# Mutating a nanobody against a dinitrogenase iron-molybdenum cofactor biosynthesis protein

An aspartate in a surface loop marked this site on the dinitrogenase iron-molybdenum cofactor biosynthesis protein, placing a negative charge beside a hydrophobic patch. All structures and outcomes described here were predicted by computation, and none was measured in an experiment.

Target sequence: MKIAVAMENGNVCEHFGHAPAYVIYTVKEGNIVSKEGLTNPGHTPGFLPKWMSGMGIDVIIAGGMGPRAVELFKEQGVTPIIGAKGPVEEVVQKYCEGSLQTGQSTCNHH

Starting nanobody: QVQLVESGGALVQPGGSLRLSCAASGFTFPIIKMRWYRQAPGKEREWVAGIAWSSGITSYEDSVKGRFTISRDDARNTVYLQMNSLKPEDTAVYYCAATSPRAANLPLLLEYWGQGTQVTVSS

This is the structural model for those sequences.
């Protein structure tokens, strides 16, 4: 299973599409087995969900995400997790343990 | 109780075709995607193909593009893998996997696995 996190300065970025980078964690049986950093390719807003799906990503974690991006991720079979904050590796570890707290969404789409 | 049941594995000659099936049952929450993986003896399990359940969008590992086709039957919660132009390198146990939420409030995804079906491509 692959988990992508929108990252800025080692922390979860509040804006999915404007993050300077993403980090992709490969997880097997609840354990992180590898990670890979990626620079944001700087494409149009609709590009990222298809691009991440093509890399085999299952989950995208960010502080916030617009409702159109959420819809596009779900169409691709990528599950968005919104309202996460803090150091990216800690967030991924909590997600894998089932203990990740996601506060109220920072995006105004509810 | 979550179950994934693969079927259709057989011995075939090089250049032959097979159709694998994977029937899913017992899911409490909707299936997000289903995938096929394969594992040859002494090798790591590798991804082959996937389908996003709600949209039907498919994806393939490069070595099987143009030869394998993943499809679904929504009414039966079943995914298929049509394998054409089979090669000895395709010999493996083929596993079906499904991704689904564990709980409604925070989607921790779980990955469920079938028992596998043996495909052997040999003269």
């Amino acid at each position: 299973m692959k988990i992508a996190v929108a990252m800025e300065n080692g922390n979860v970025c509040e804006h999915f599409g404007h993050a300077p980078a993403y980090v992709i964690y490969t997880v097997k049986e609840g354990n992180i087995v590898s990670k890979e950093g990626l620079t944001n390719p700087g494409h149009t807003p609709g590009f990222l969900p298809k691009w991440m799906s093509g890399m085999g990503i299952d989950v995208i974690i960010a502080g916030g995400m617009g409702p159109r991006a959420v819809e596009l991720f779900k169409e691709q079979g990528v599950t968005p997790i919104i309202g996460a904050k803090g150091p990216v590796e800690e967030v991924v570890q909590k997600y894998c343990e089932g203990s990740l707290q996601t506060g109220q969404s920072t995006c105004n789409h509810h | 109780q979550v179950q994934l049941v693969e079927s259709g594995g057989a011995l075939v000659q090089p250049g032959g075709s097979l159709r694998l099936s994977c029937a899913a049952s017992g899911f409490t929450f909707p299936i997000i995607k289903m995938r096929w993986y394969r594992q040859a003896p002494g090798k790591e399990r590798e991804w082959v193909a996937g389908i996003a359940w709600s949209s039907g969008i498919t994806s393939y590992e490069d070595s099987v593009k143009g030869r394998f086709t993943i499809s679904r039957d929504d009414a039966r919660n079943t995914v298929y893998l049509q394998m054409n132009s089979l090669k000895p390198e395709d010999t493996a146990v083929y596993y079906c996997a499904a991704t689904s939420p564990r709980a409604a409030n925070l989607p921790l995804l779980l990955e469920y696995w079938g028992q596998g079906t043996q495909v052997t491509v040999s003269s």

Residues are numbered sequentially along each chain, without an antibody numbering scheme. In the starting model, binder Lys33 and Arg35 in CDR1 formed salt bridges with that aspartate, Asp58. CDR2 lay against target Glu75 and Gln76, while CDR3 covered target Val59, Ile81 and Tyr95. Each variant was made from the best design so far and compared with it.

## Leu108Val + Leu109Tyr

This pair of CDR3 mutations caused a large predicted loss. Binder Leu108 had rested against target Tyr95, while Leu109 had contacted target Val59 and made a backbone hydrogen bond to Tyr95. The variant could not be placed reliably on the target, and the effects of the two mutations could not be separated.

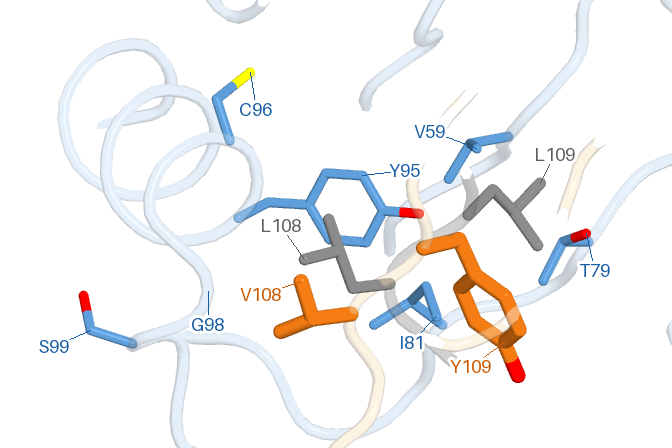
Leu108Val + Leu109Tyr near target Val59 and Tyr95, with old side chains in gray, new ones in orange and target residues in blue. Here and below, any dashes link polar atoms that lie close in one sampled model; the text goes by what most predictions agree on, which may be fewer bonds.

## Thr99Ile

The modelled interface was essentially unchanged. In CDR3, Thr99 had no persistent target partner, and the more hydrophobic isoleucine only grazed target Asp58. The mutation was not kept.

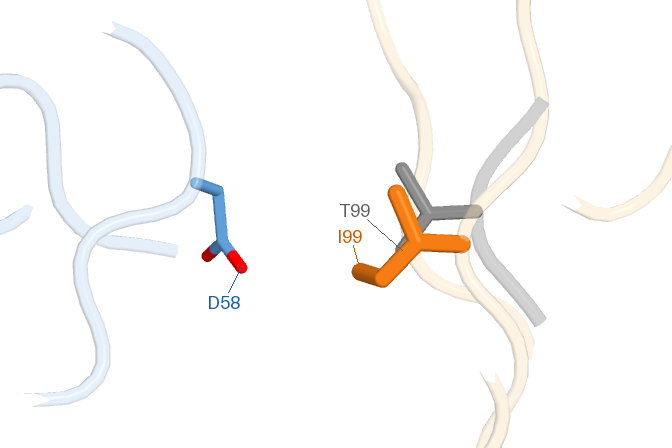
Thr99Ile beside target Asp58.

## Ala52His

Histidine at this CDR2 position underperformed severely in silico. The alanine's methyl group had sat against target Gln76, and its replacement left no dependable model of the complex. There was probably too little room for a ring.

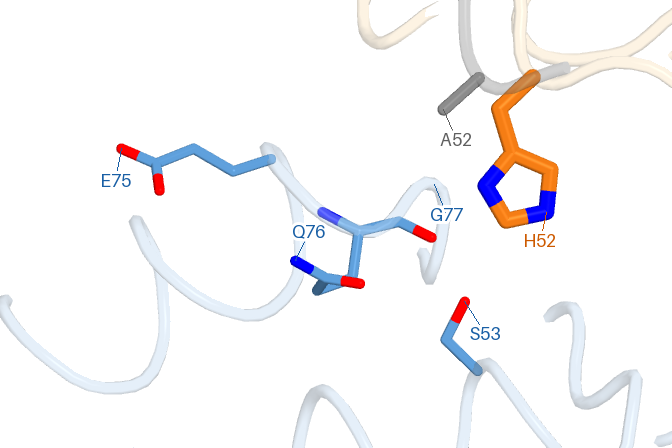
Ala52His with target Glu75, Gln76 and Gly77.

## Leu108Ile + Leu109Tyr

The modelled interface deteriorated sharply. The leucines had covered target Tyr95 and Val59, whereas the variant found no convincing placement. Isoleucine preserved the size of binder residue 108, so suspicion fell on the recurring tyrosine, although branching close to the backbone at 108 might also have hurt.

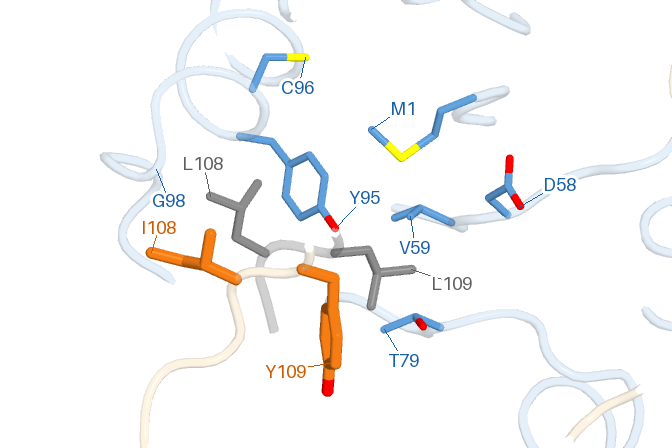
Leu108Ile + Leu109Tyr with target Val59, Thr79 and Tyr95.

## Leu109Tyr + Glu111Asp

A large predicted loss followed. Binder Glu111 had only brushed target Met1, while Leu109 had engaged target Val59 and Tyr95; the new contacts could not be established. Tyrosine at 109 was again the likely cause, though it was never tested alone.

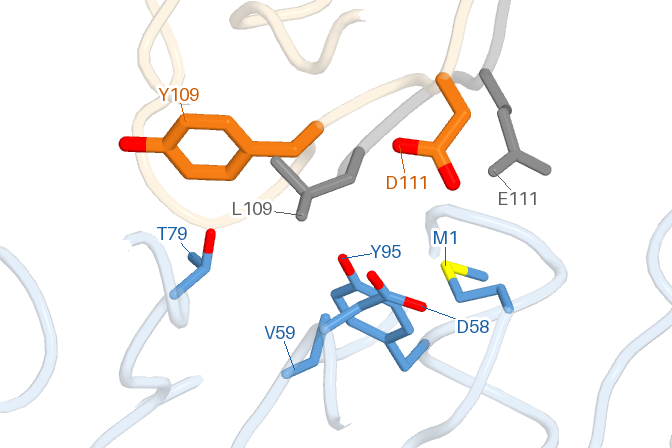
Leu109Tyr + Glu111Asp with target Met1, Val59 and Tyr95.

## Ser54Glu

This CDR2 variant performed about as well in silico as the starting design, which was retained. Binder Ser54 had made marginal contact with target Lys74, but glutamate formed no lasting interaction despite its complementary charge. Elsewhere, binder Glu111 gained a hydrogen bond to the backbone of target Met1.

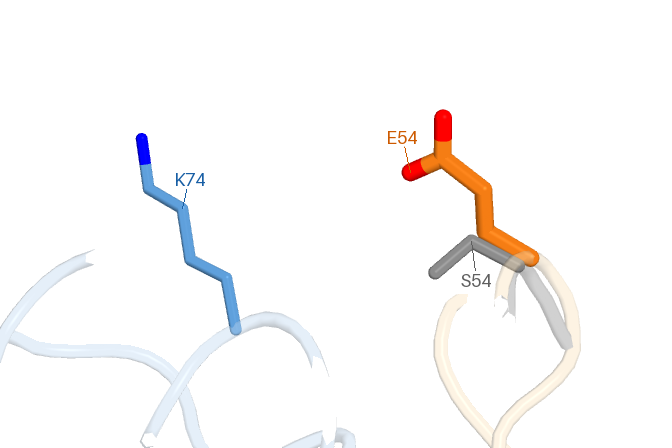
Ser54Glu near target Lys74.

## Leu106Pro

The modelled interface improved greatly. In CDR3, Leu106 had scarcely reached target Leu100, whereas proline settled against target Ile81 and Thr102. Its ring restricts the backbone, so it may have steadied the loop as well as supplying a closer fit. This variant became the best design so far.

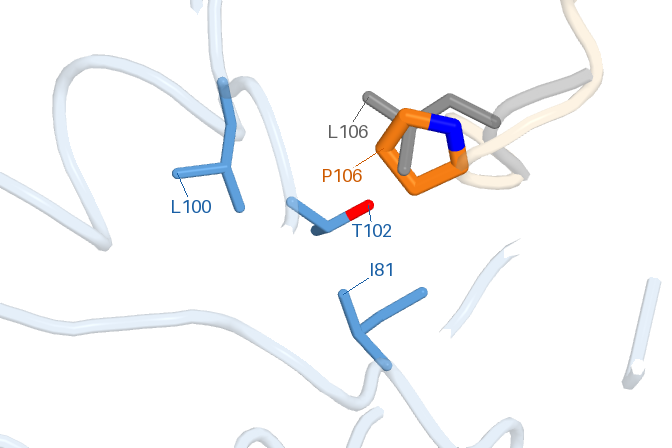
Leu106Pro with target Ile81, Leu100 and Thr102.

## Leu109Val

Shortening this CDR3 side chain brought a predicted gain. Valine preserved leucine's contacts with target Val59 and Thr79 and its backbone hydrogen bond to Tyr95, and added contact with Met1. The smaller hydrophobic group apparently fitted this patch better.

Binder Glu111 also gained a hydrogen bond to the target Met1 backbone. Binder Lys33 gave up its salt bridge to target Asp58 and its bonds to the backbone of target Ile57 and Gly77, bonding instead to that of Gln76. Leu109Val was carried forward with Leu106Pro.

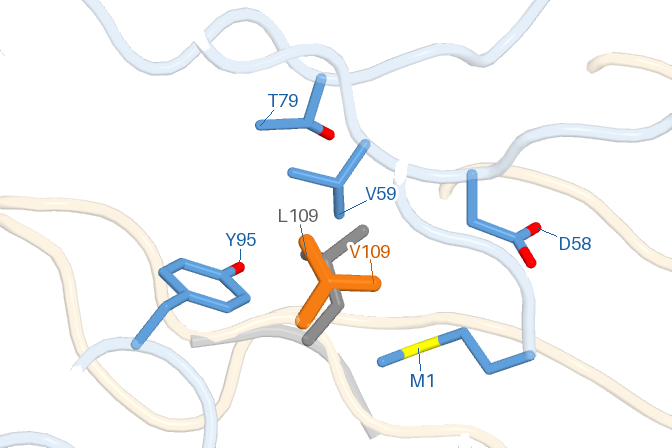
Leu109Val with target Met1, Val59, Thr79 and Tyr95.

## Thr99Ile + Val109Leu

This combination underperformed in silico. Binder residue 99 only skimmed target Asp58 before and after, while leucine at 109 lost the contact with target Met1. Binder Lys33 regained its earlier bonds, including the salt bridge, without making up the difference. Because Thr99Ile alone had been neutral, the return to leucine was the likelier cause.

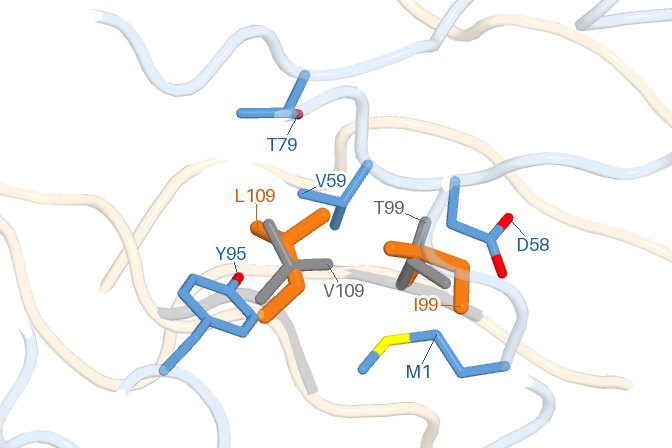
Thr99Ile + Val109Leu with target Met1, Asp58 and Val59.

## Val109Ser

Serine produced a large predicted loss. It kept the backbone bond to target Tyr95 and formed a hydrogen bond to Thr79, but surrendered valine's packing against Met1, Val59 and Thr79. Binder Glu111 also lost its bond to target Met1. A polar interaction seemed a poor substitute for nonpolar contact here.

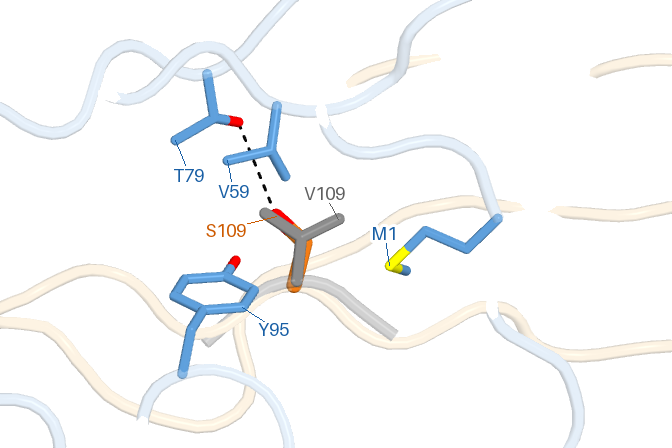
Val109Ser with target Met1, Val59, Thr79 and Tyr95.

## Ser55Asn

With asparagine in CDR2, the modelled interface deteriorated. Both side chains hydrogen-bonded to the backbone of target Glu75, but only serine also nestled against that residue. Binder Ile57 lost its Glu75 contact too, suggesting that the larger amide held the loop away from the helix.

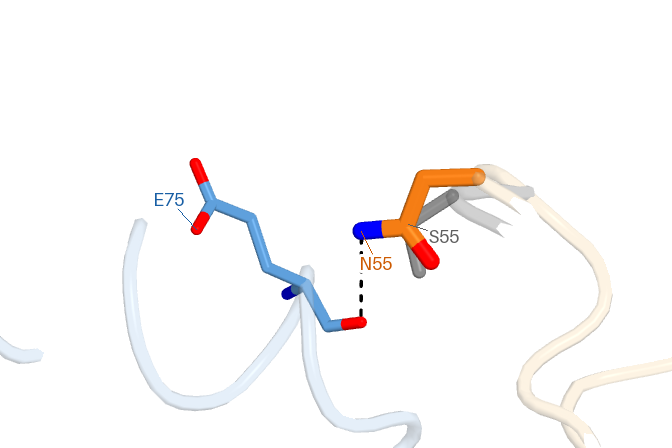
Ser55Asn beside target Glu75.

## Pro107Tyr

The variant underperformed by a wide margin in silico. Tyrosine retained proline's contact with target Ile81 and the backbone bond to Tyr95, but not the contact with Thr79. Neighboring binder Pro106 also came away from target Ile81, so the mutation may have disturbed the shape of this CDR3 segment.

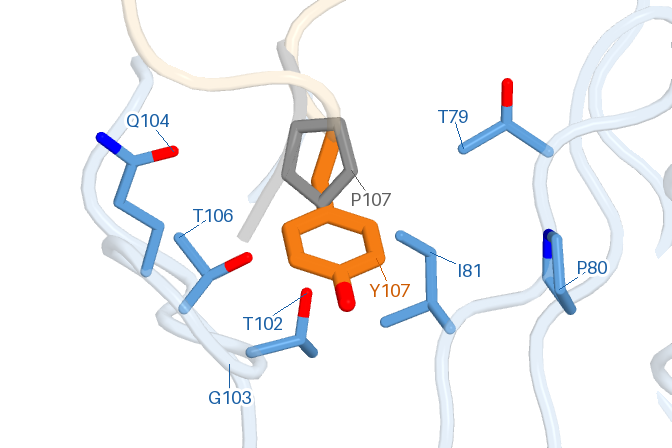
Pro107Tyr with target Thr79, Ile81 and Thr102.

## Glu111Gln

Removing this CDR3 charge gave neither a clear predicted gain nor a loss. Glutamate had lain against target Met1 and bonded to its backbone, but sat near the negative Asp58. Glutamine touched both only lightly, and binder Val109 lost its Met1 contact. Relief of repulsion may have offset the lost contacts, and Glu111 was retained.

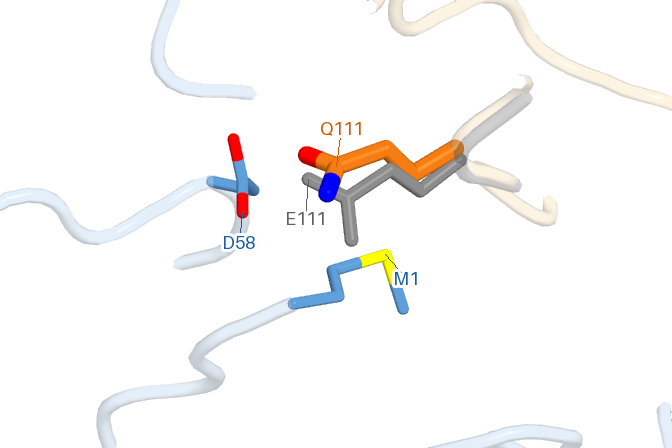
Glu111Gln with target Met1 and Asp58.

## Ile57Ser + Ser100Glu

Together these mutations gave a predicted loss. In CDR2, binder residue 57 exchanged packing against target Glu75 for a hydrogen bond to Gln76, while CDR3 residue 100 had no stable partner in either form. Elsewhere, binder Lys33 recovered its salt bridge and Trp47 met target Gly54, but binder Pro107 left target Thr79. Lost packing offered a plausible explanation, although neither mutation was isolated.

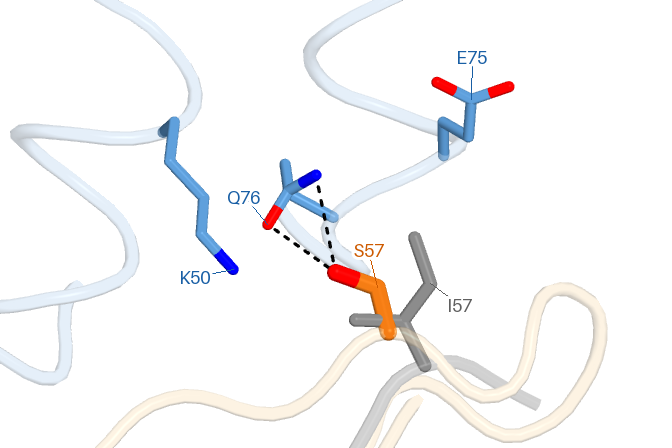
Ile57Ser with target Glu75 and Gln76.

## Val109Phe

The modelled interface deteriorated drastically. Valine had fitted among target Met1, Val59 and Thr79, but phenylalanine yielded no trustworthy arrangement of the complex. This single mutation supported the inference from the tyrosine variants that an aromatic ring was too bulky at binder position 109.

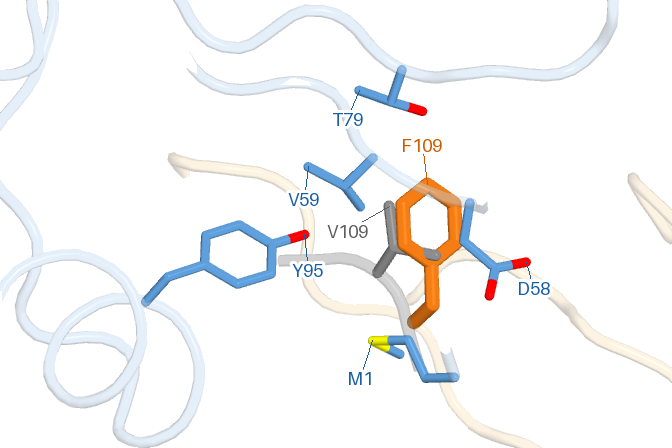
Val109Phe with target Met1, Val59, Thr79 and Tyr95.

## Ile57Ser + Val109Leu

In silico, this pair underperformed the best design so far. Binder Ser57 made only glancing contact with target Glu75 and Gln76, where isoleucine had leaned on Glu75. Leucine again lost target Met1, while binder Lys33 regained its salt bridge. Either mutation could have contributed.

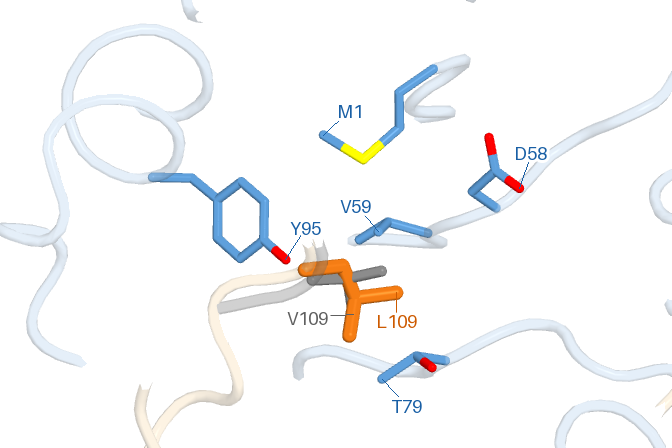
Val109Leu with target Met1, Val59 and Thr79.

## Arg35Tyr + Leu110Ile

The predicted loss was large. Binder Arg35 had paired with target Asp58 and bonded to the backbone of Gly56, whereas Leu110 in CDR3 had hardly met target Met1. No reliable complex emerged for the variant. Removal of arginine's charge and hydrogen bonding was the more plausible cause, but the pairing left this unproven.

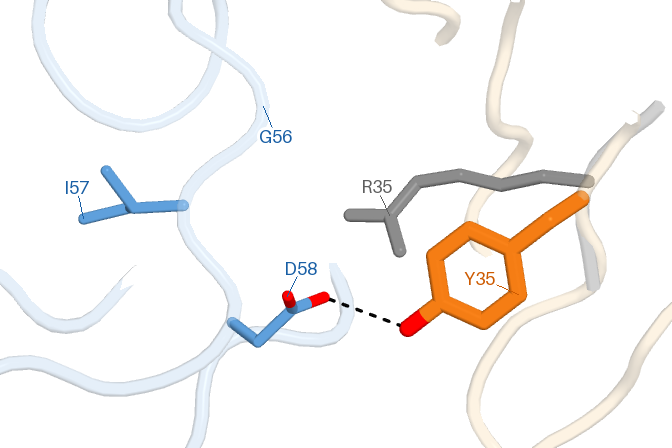
Arg35Tyr with target Gly56, Ile57 and Asp58.

## Ile32Asn + Leu110Trp

The modelled interface improved, and both mutations were kept. In CDR1, asparagine maintained isoleucine's contact with target Gly77 and added a hydrogen bond to Thr79. In CDR3, tryptophan lay against target Glu29 and Gly30, where its broad ring could cover exposed loop backbone; leucine had merely grazed target Met1. Binder Lys33 also returned from target Gln76 to Asp58 and the backbone of target Ile57. Neither mutation could be credited separately.

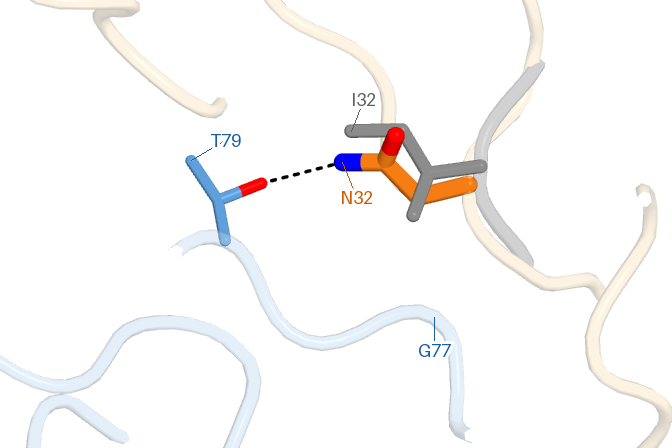
Ile32Asn with target Gly77 and Thr79.

## Ile32Asn + Leu106Pro + Leu109Val + Leu110Trp

The best design overall combined these four mutations. It far outperformed the starting nanobody in silico, and its interface was predicted with confidence.

Final sequence: QVQLVESGGALVQPGGSLRLSCAASGFTFPINKMRWYRQAPGKEREWVAGIAWSSGITSYEDSVKGRFTISRDDARNTVYLQMNSLKPEDTAVYYCAATSPRAANPPLVWEYWGQGTQVTVSS

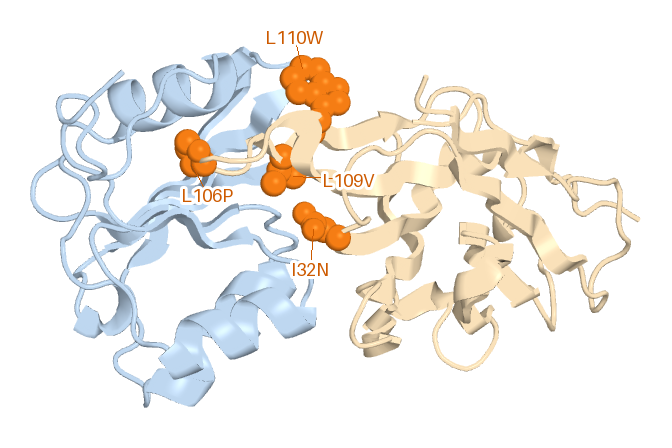
The final complex, with the target in pale blue, the binder in pale orange and the side chains that differ from the start as orange spheres.

## What the target wants from a binder

The predictions favored a compact, hydrophobic CDR3 segment. Binder Pro106 and Pro107 covered target Ile81, Leu108 met target Tyr95 and Cys96, and Val109 fitted against target Met1, Val59 and Thr79. Backbone hydrogen bonds tied binder residues 107 and 109 to target Tyr95. At 109, valine did best and leucine less well, while serine and aromatic residues fared poorly.

Around this core, the favored design placed positive side chains, Lys33 and Arg35, at target Asp58, although regaining the Lys33 salt bridge did not ensure a predicted gain. Against target Glu75 and Gln76, it kept small residues at binder positions 52 and 55 and a hydrophobic one at 57. Polar Asn32 and aromatic Trp110 were favored as a pair, while single mutations at binder positions 54, 99 and 111 mattered little.

The predictions argued against added bulk at 52, 55, 107 and 109 and, more tentatively, against removing Arg35. Variants that traded close hydrophobic packing for a new hydrogen bond also underperformed.